# Reading the interface between a minibinder and an ABM domain protein

The surface this binder covers is mostly a helical stretch of the target, where alanines and valines form a low, nonpolar patch bordered by polar and charged side chains. Nearby strand and loop residues extend it to one side. The target is an ABM domain-containing protein from Sphingomonadaceae, and the binder is a 90-residue minibinder.

Target sequence: MAIGAFVTLTPKVGAAAELLERTVDVIADVRTEPGNLMSVTLRDPDQPEKIFLFEIYRDQAAIAAHKVAAHSVEKGPAVHALFGEPLHTAWFETVDWPEDPRS

Starting binder sequence: MSLLELLKKQQESLLGAIEQAEKLSKEKGDNFTLEVGYYKVEAKGPKKAQLYDENGDSVSPKPKSVKEVLASLKVMAKVNKENIAEEEAQ

Nothing here comes from an assay: the structures and all effects on binding are a model's predictions.

At the start, the binder's first helix lays Leu3, Leu6 and Leu7 against target Val73, and Gln10 against target Val68. Its second helix covers target Ala64, Ala65 and Val68 with Val75, Met76 and Val79. A binder loop, including Asn55, Asp57, Val59 and Pro61, reaches target residues such as Lys67, His80, Leu87 and Trp91. Each variant is a single mutation of the best design so far, which I call the reference.

## The rim around target Val68 and Gln60

Against the reference, Leu14→Asn likely ties on predicted binding. This position on the binder's first helix only grazes target Val68, with either side chain. Trading a hydrocarbon for an amide presumably costs little when so little of it meets the target. The starting design remains the reference.

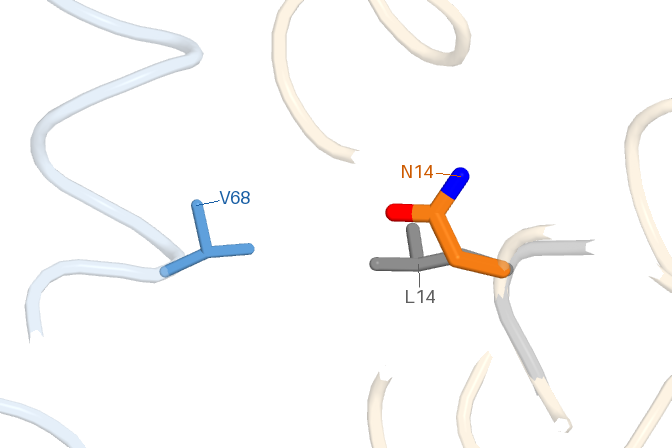
Binder Leu14→Asn beside target Val68, with the old side chain in gray, the new one in orange and the target in blue. Only one of the repeated predictions is pictured each time, with dashes for its possible hydrogen bonds; a bond that most other predictions lack is treated as absent in the text.

Binding-wise, the Ser72→Gln variant is predicted to be about unchanged. Ser72, on the binder's second helix, makes only glancing contact with target Gln60 and Ala64. The longer glutamine hydrogen-bonds to target Gln60, and binder Asn80 comes against target Val68. An exposed hydrogen bond competes with water and restrains a flexible side chain, which may cancel its value. The mutation is not kept.

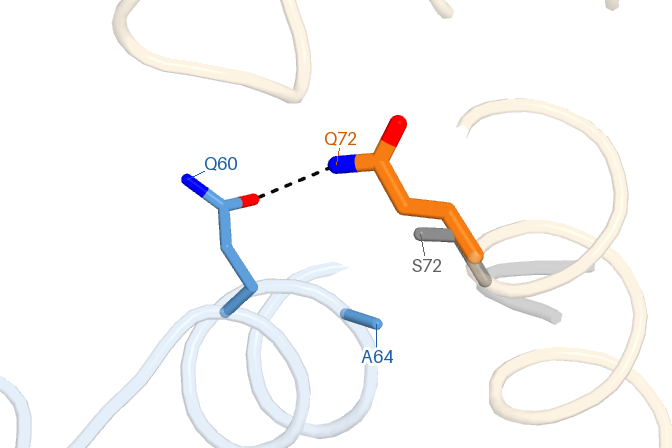
Binder Ser72→Gln with target Gln60 and Ala64.

## The binder's loop and the tip of its first helix

Asp57→Glu seems to help binding in the model. In the binder's loop, Asp57 rests against target Leu87. Glutamate, longer by a methylene, keeps that contact and forms a salt bridge with target Lys67, while binder Val59 gains contact with target Ala64. The charge pair is the tempting explanation, but the extra hydrocarbon or a better-seated loop could matter too. This variant becomes the reference.

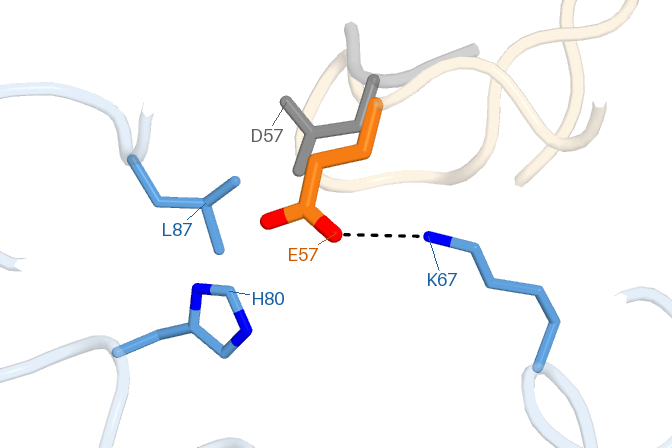
Binder Asp57→Glu among target Lys67, His80 and Leu87.

The Leu3→Met change is predicted to be neutral for binding. Near the tip of the binder's first helix, methionine keeps leucine's contacts with target Val73 and Glu74 and extends to target Ala70. Elsewhere, binder Val75 picks up target Ala65, but binder Gln10 leaves target Val68. The contacts appear to be redistributed without net benefit, and Leu3 stays.

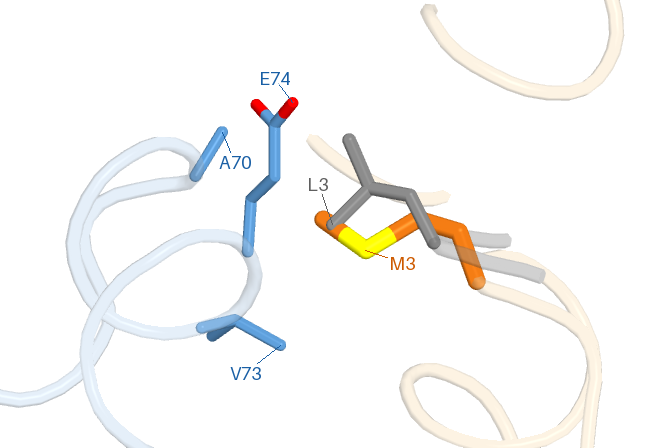
Binder Leu3→Met with target Ala70, Val73 and Glu74.

There is reason to expect that Ser60→Lys makes binding to the target weaker. The binder's loop serine just brushes target Gln60, and lysine adds only a faint contact with target Trp91. Its neighbors shift, however: binder Glu57 gains a hydrogen bond to target His80, and binder Val59 loses target Ala64. A long, charged side chain may unsettle the way the loop sits. The reference keeps Ser60.

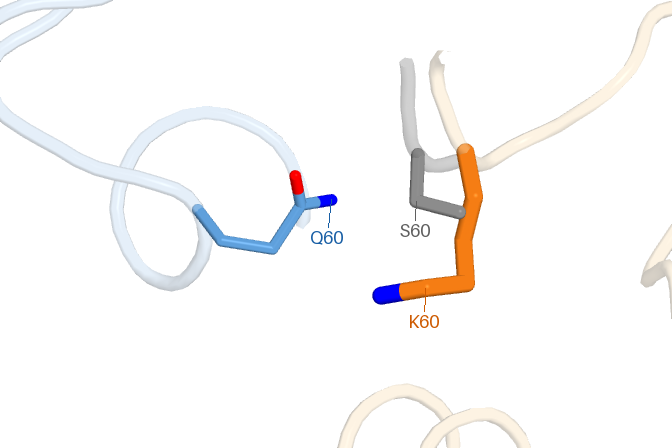
Binder Ser60→Lys near target Gln60.

## The nonpolar patch from target Ala64 to Val73

Compared with the reference, Leu7→Ile likely loses on predicted binding. Both isomers contact target Val73 from the binder's first helix, but with isoleucine, binder Gln10 loses target Val68. That also happens in the neutral Leu3→Met variant, so it is unlikely to be the whole cause. Isoleucine branches right next to the backbone and may fit this helical site less comfortably. Leu7 is retained.

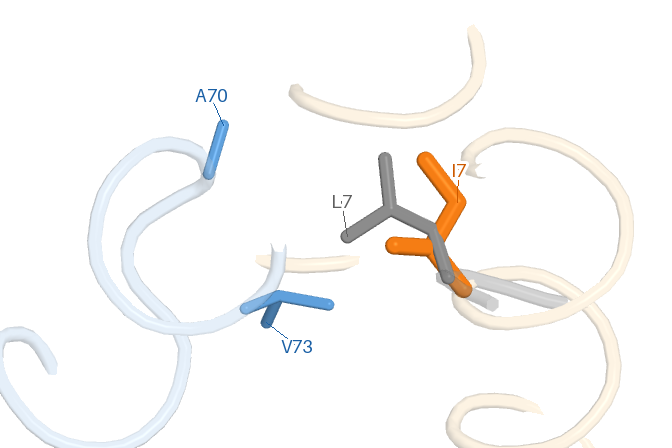
Binder Leu7→Ile with target Ala70 and Val73.

In modelled binding, the Met76→Leu variant is severely impaired. From the binder's second helix, either residue lies against target Ala64 and Val68. The differences are around it: binder Gln10 loses target Val68 and binder Val59 loses target Ala64 and Lys67, although binder Asn80 gains target Val68. My inference is that flexible, unbranched methionine lets the helices and loop settle onto the target together, whereas forked leucine gets in the way. Met76 stays.

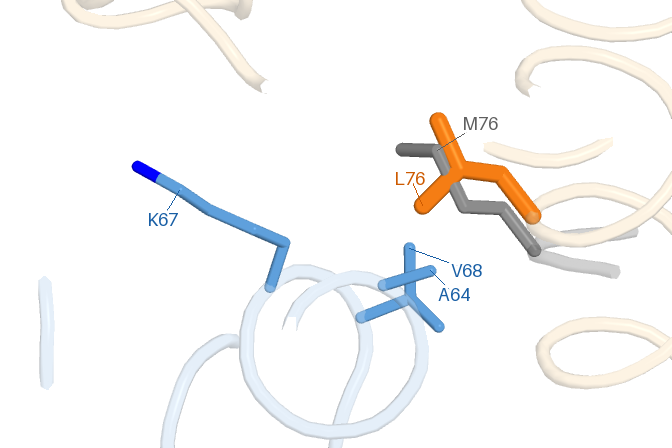
Binder Met76→Leu facing target Ala64, Lys67 and Val68.

Leu6→Phe seems to hurt predicted binding. The ring meets target Val73 from the binder's first helix, as leucine does, and finds no new partner. Binder Val75 gains target Ala65 and binder Gln10 loses target Val68, the same exchange seen with Leu3→Met, so the contacts do not explain the decline. A rigid ring may simply be too bulky here, and the mutation is dropped.

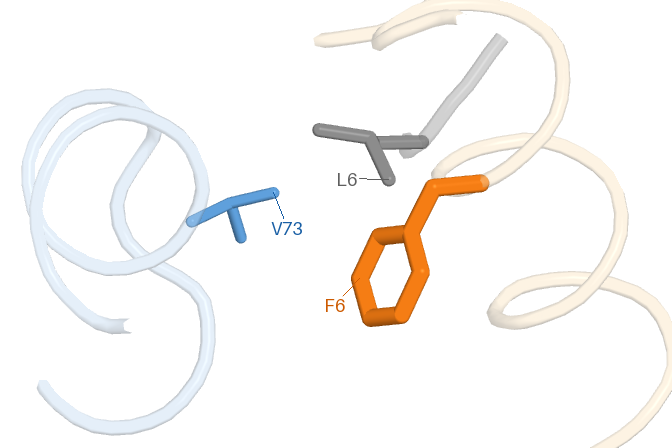
Binder Leu6→Phe next to target Val73.

## The edge around target Val68 and Ala70

The Tyr39→Phe change is neutral for computed binding. Tyr39, on the binder's second strand, only skims target Val68, and without the hydroxyl the residue has no consistent contact with the target. Binder Val75 meanwhile trades target Ala64 for target Ala61. The hydroxyl appears to contribute little to the interface, and the reference is unchanged.

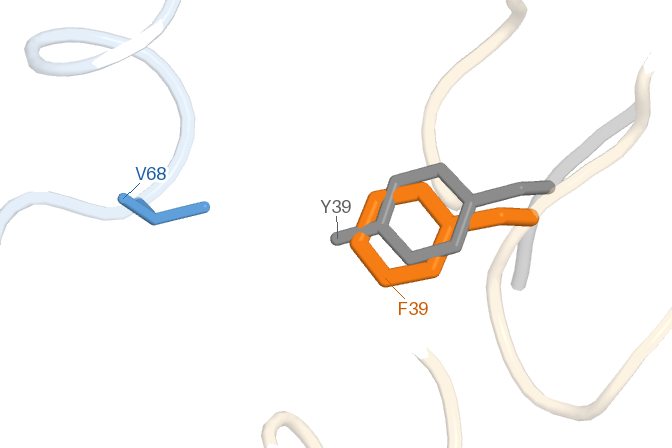
Binder Tyr39→Phe with target Val68.

The model gives reason to expect that Asn83→Ser makes binding stronger. Asn83, late in the binder's second helix, hydrogen-bonds to the backbone of target Val68. Serine gives up that bond and only lightly touches target Ala70, so the contacts alone do not account for the gain. Possibly a smaller residue relieves crowding at this edge. Ser83 joins Glu57 in the new reference.

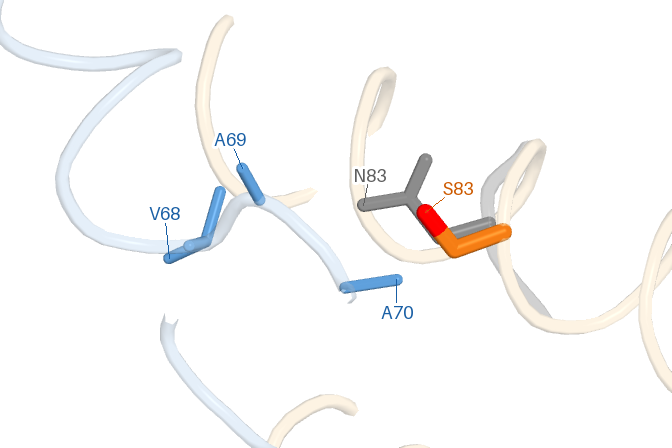
Binder Asn83→Ser alongside target Val68, Ala69 and Ala70.

## The flanks at target Val73 and Leu87

Against this reference, Leu6→Glu likely ties on modelled binding. Leucine sits against target Val73, while glutamate hardly reaches it. Since that contact can fade and a charge can appear without a clear penalty, binder position 6 is probably peripheral and partly exposed to water. Leu6 remains.

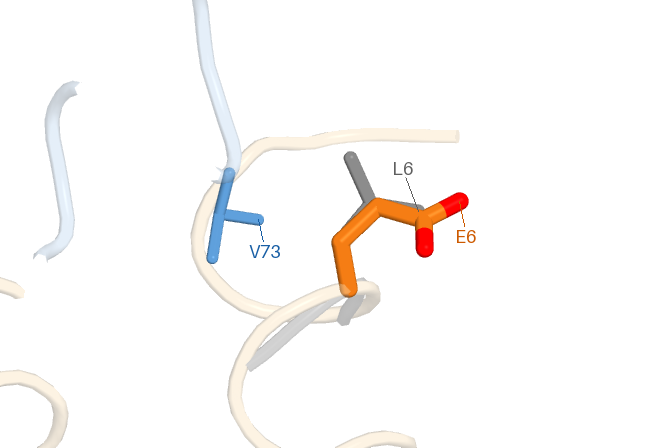
Binder Leu6→Glu near target Val73.

As far as predicted binding goes, the Glu57→Leu variant is essentially unchanged. Leucine keeps the binder loop's contact with target Leu87 but cannot form the salt bridge to target Lys67. The bridge therefore looks replaceable, and it should not get sole credit for the earlier gain. Glutamate and leucine both offer more hydrocarbon than aspartate, and leucine may recover in nonpolar contact what it loses in charge pairing. Glu57 is carried forward.

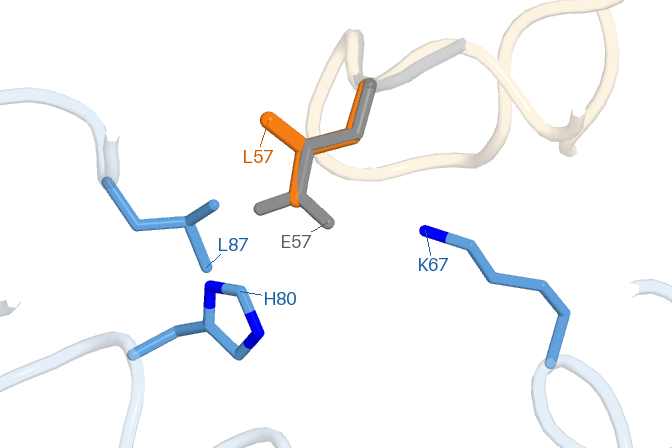
Binder Glu57→Leu among target Lys67, His80 and Leu87.

Glu57→Lys seems to hurt predicted binding badly. The binder adopts a different pose, in which residue 57 has left target Lys67 and Leu87 to hydrogen-bond with target Thr32 and lie against target Pro34. A plausible cause is repulsion from target Lys67 in the original arrangement, which would explain why removing the negative charge is tolerated while reversing it is not. The variant is discarded.

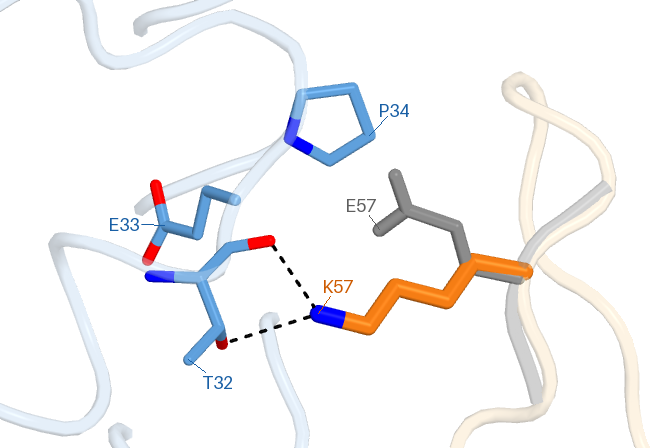
Binder Glu57→Lys with target Thr32, Glu33 and Pro34, the old binder superimposed on the new pose.

## Where the binder's helices meet the target's helical face

The Gln10→Arg change is predicted to hurt binding greatly. Gln10, on the binder's first helix, leans on target Val68. Arginine keeps that contact, adds target Val73 and hydrogen-bonds to the backbone of target Lys67, so the contacts themselves give no warning. The cost may come from partly burying a large cation between valines and close to a lysine. The reference keeps Gln10.

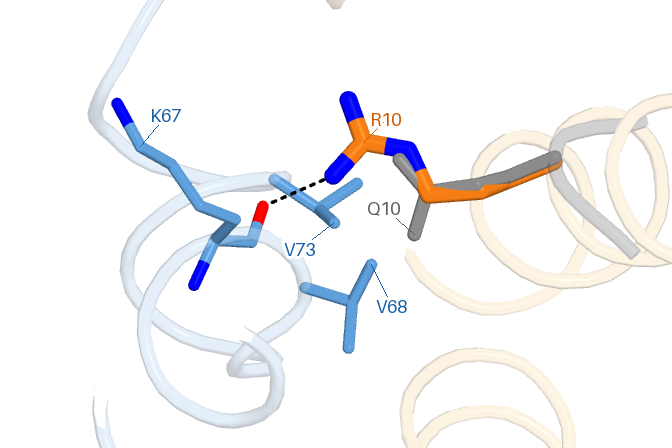
Binder Gln10→Arg with target Lys67, Val68 and Val73.

One can expect Leu6→Met to make binding neither stronger nor weaker. Methionine takes over leucine's contact with target Val73, with no other contact changing. Leucine, glutamate and methionine thus fare similarly at this binder position, consistent with a permissive site where phenylalanine's rigid bulk is the problem. The mutation is not adopted.

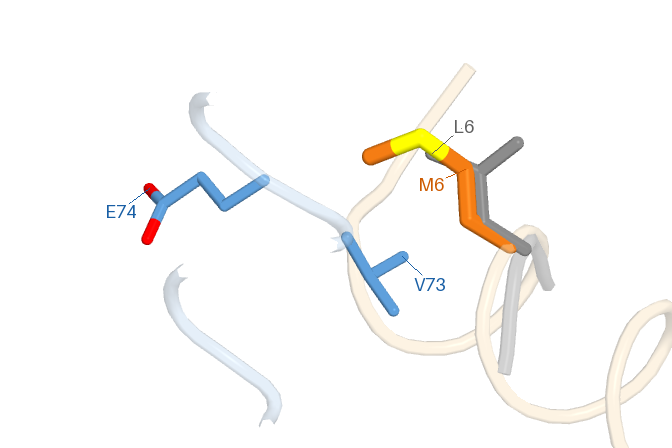
Binder Leu6→Met beside target Val73 and Glu74.

Set against the reference, Ser83→Thr likely loses on computed binding. The added methyl turns serine's light touch on target Ala70 into a full contact. Both asparagine and threonine engage the target more than serine does and both fare worse, which suggests that this part of the binder's second helix has little room. Threonine's branching may also suit the helix poorly. Ser83 stays.

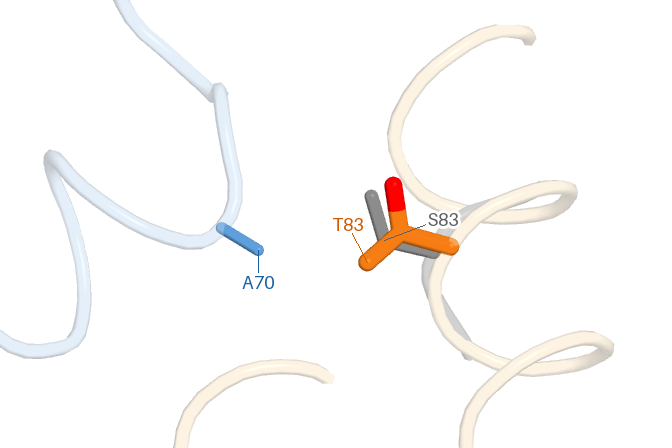
Binder Ser83→Thr next to target Ala70.

Binding-wise, the Ser72→Asp variant is predicted to be improved. Where the binder's serine only grazes target Gln60 and Ala64, aspartate sits against both and hydrogen-bonds to target Gln60, although binder Pro61 loses target Ile63. Glutamine also bonds to that residue, in an earlier background and without benefit, so the bond alone is probably not the reason. Aspartate's compact shape or its negative charge may make the difference. This mutation is kept.

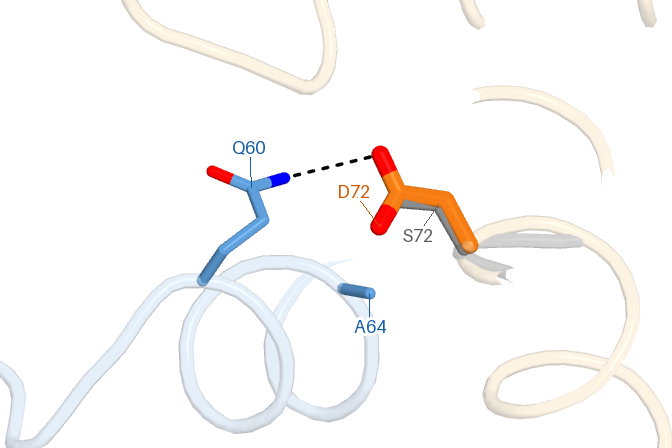
Binder Ser72→Asp with target Gln60 and Ala64.

## The interface as a whole

The best design overall combines Asp57→Glu, Asn83→Ser and Ser72→Asp. Its predicted binding is far better than that of the starting design, and its interface is modelled with confidence.

Final binder sequence: MSLLELLKKQQESLLGAIEQAEKLSKEKGDNFTLEVGYYKVEAKGPKKAQLYDENGESVSPKPKSVKEVLADLKVMAKVNKESIAEEEAQ

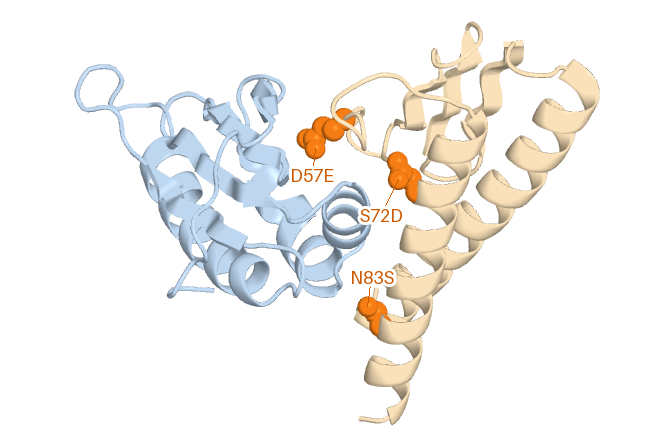
The final complex, with the target in pale blue, the binder in pale orange and the side chains from Asp57→Glu, Ser72→Asp and Asn83→Ser as orange spheres.

The predictions favor a closely fitted, largely aliphatic cover for the target's alanines and valines. Binder Val75, Met76 and Val79 span target Ala61, Ala64, Ala65 and Val68, while binder Leu3, Leu6 and Leu7 gather around target Val73. Shape appears to matter most at binder position 76, where methionine is strongly preferred to leucine, and also at position 7, where leucine is preferred to isoleucine. Binder positions 3, 14 and 39 tolerate the substitutions tried, and position 6 accepts flexible side chains.

Around that patch, the predictions favor aspartate at binder position 72 facing target Gln60, a small serine at binder position 83, and neutral glutamine at binder position 10. Binder position 57 does well with glutamate or leucine against target Leu87. In the final model, the loop is also held by binder Asp53 pairing with target Lys67, binder Asn55 bonding to target His80, a backbone hydrogen bond between binder Val59 and target Gln60, and binder Pro61 resting on target Trp91, though no variant tests these directly.

What the predictions disfavor most, along with leucine at binder position 76, is a long, positive side chain near target Lys67, as with lysine at binder position 57 or arginine at 10. They also argue against lysine at binder position 60, phenylalanine at 6, and the larger asparagine or threonine at 83, even where these make more contact with the target.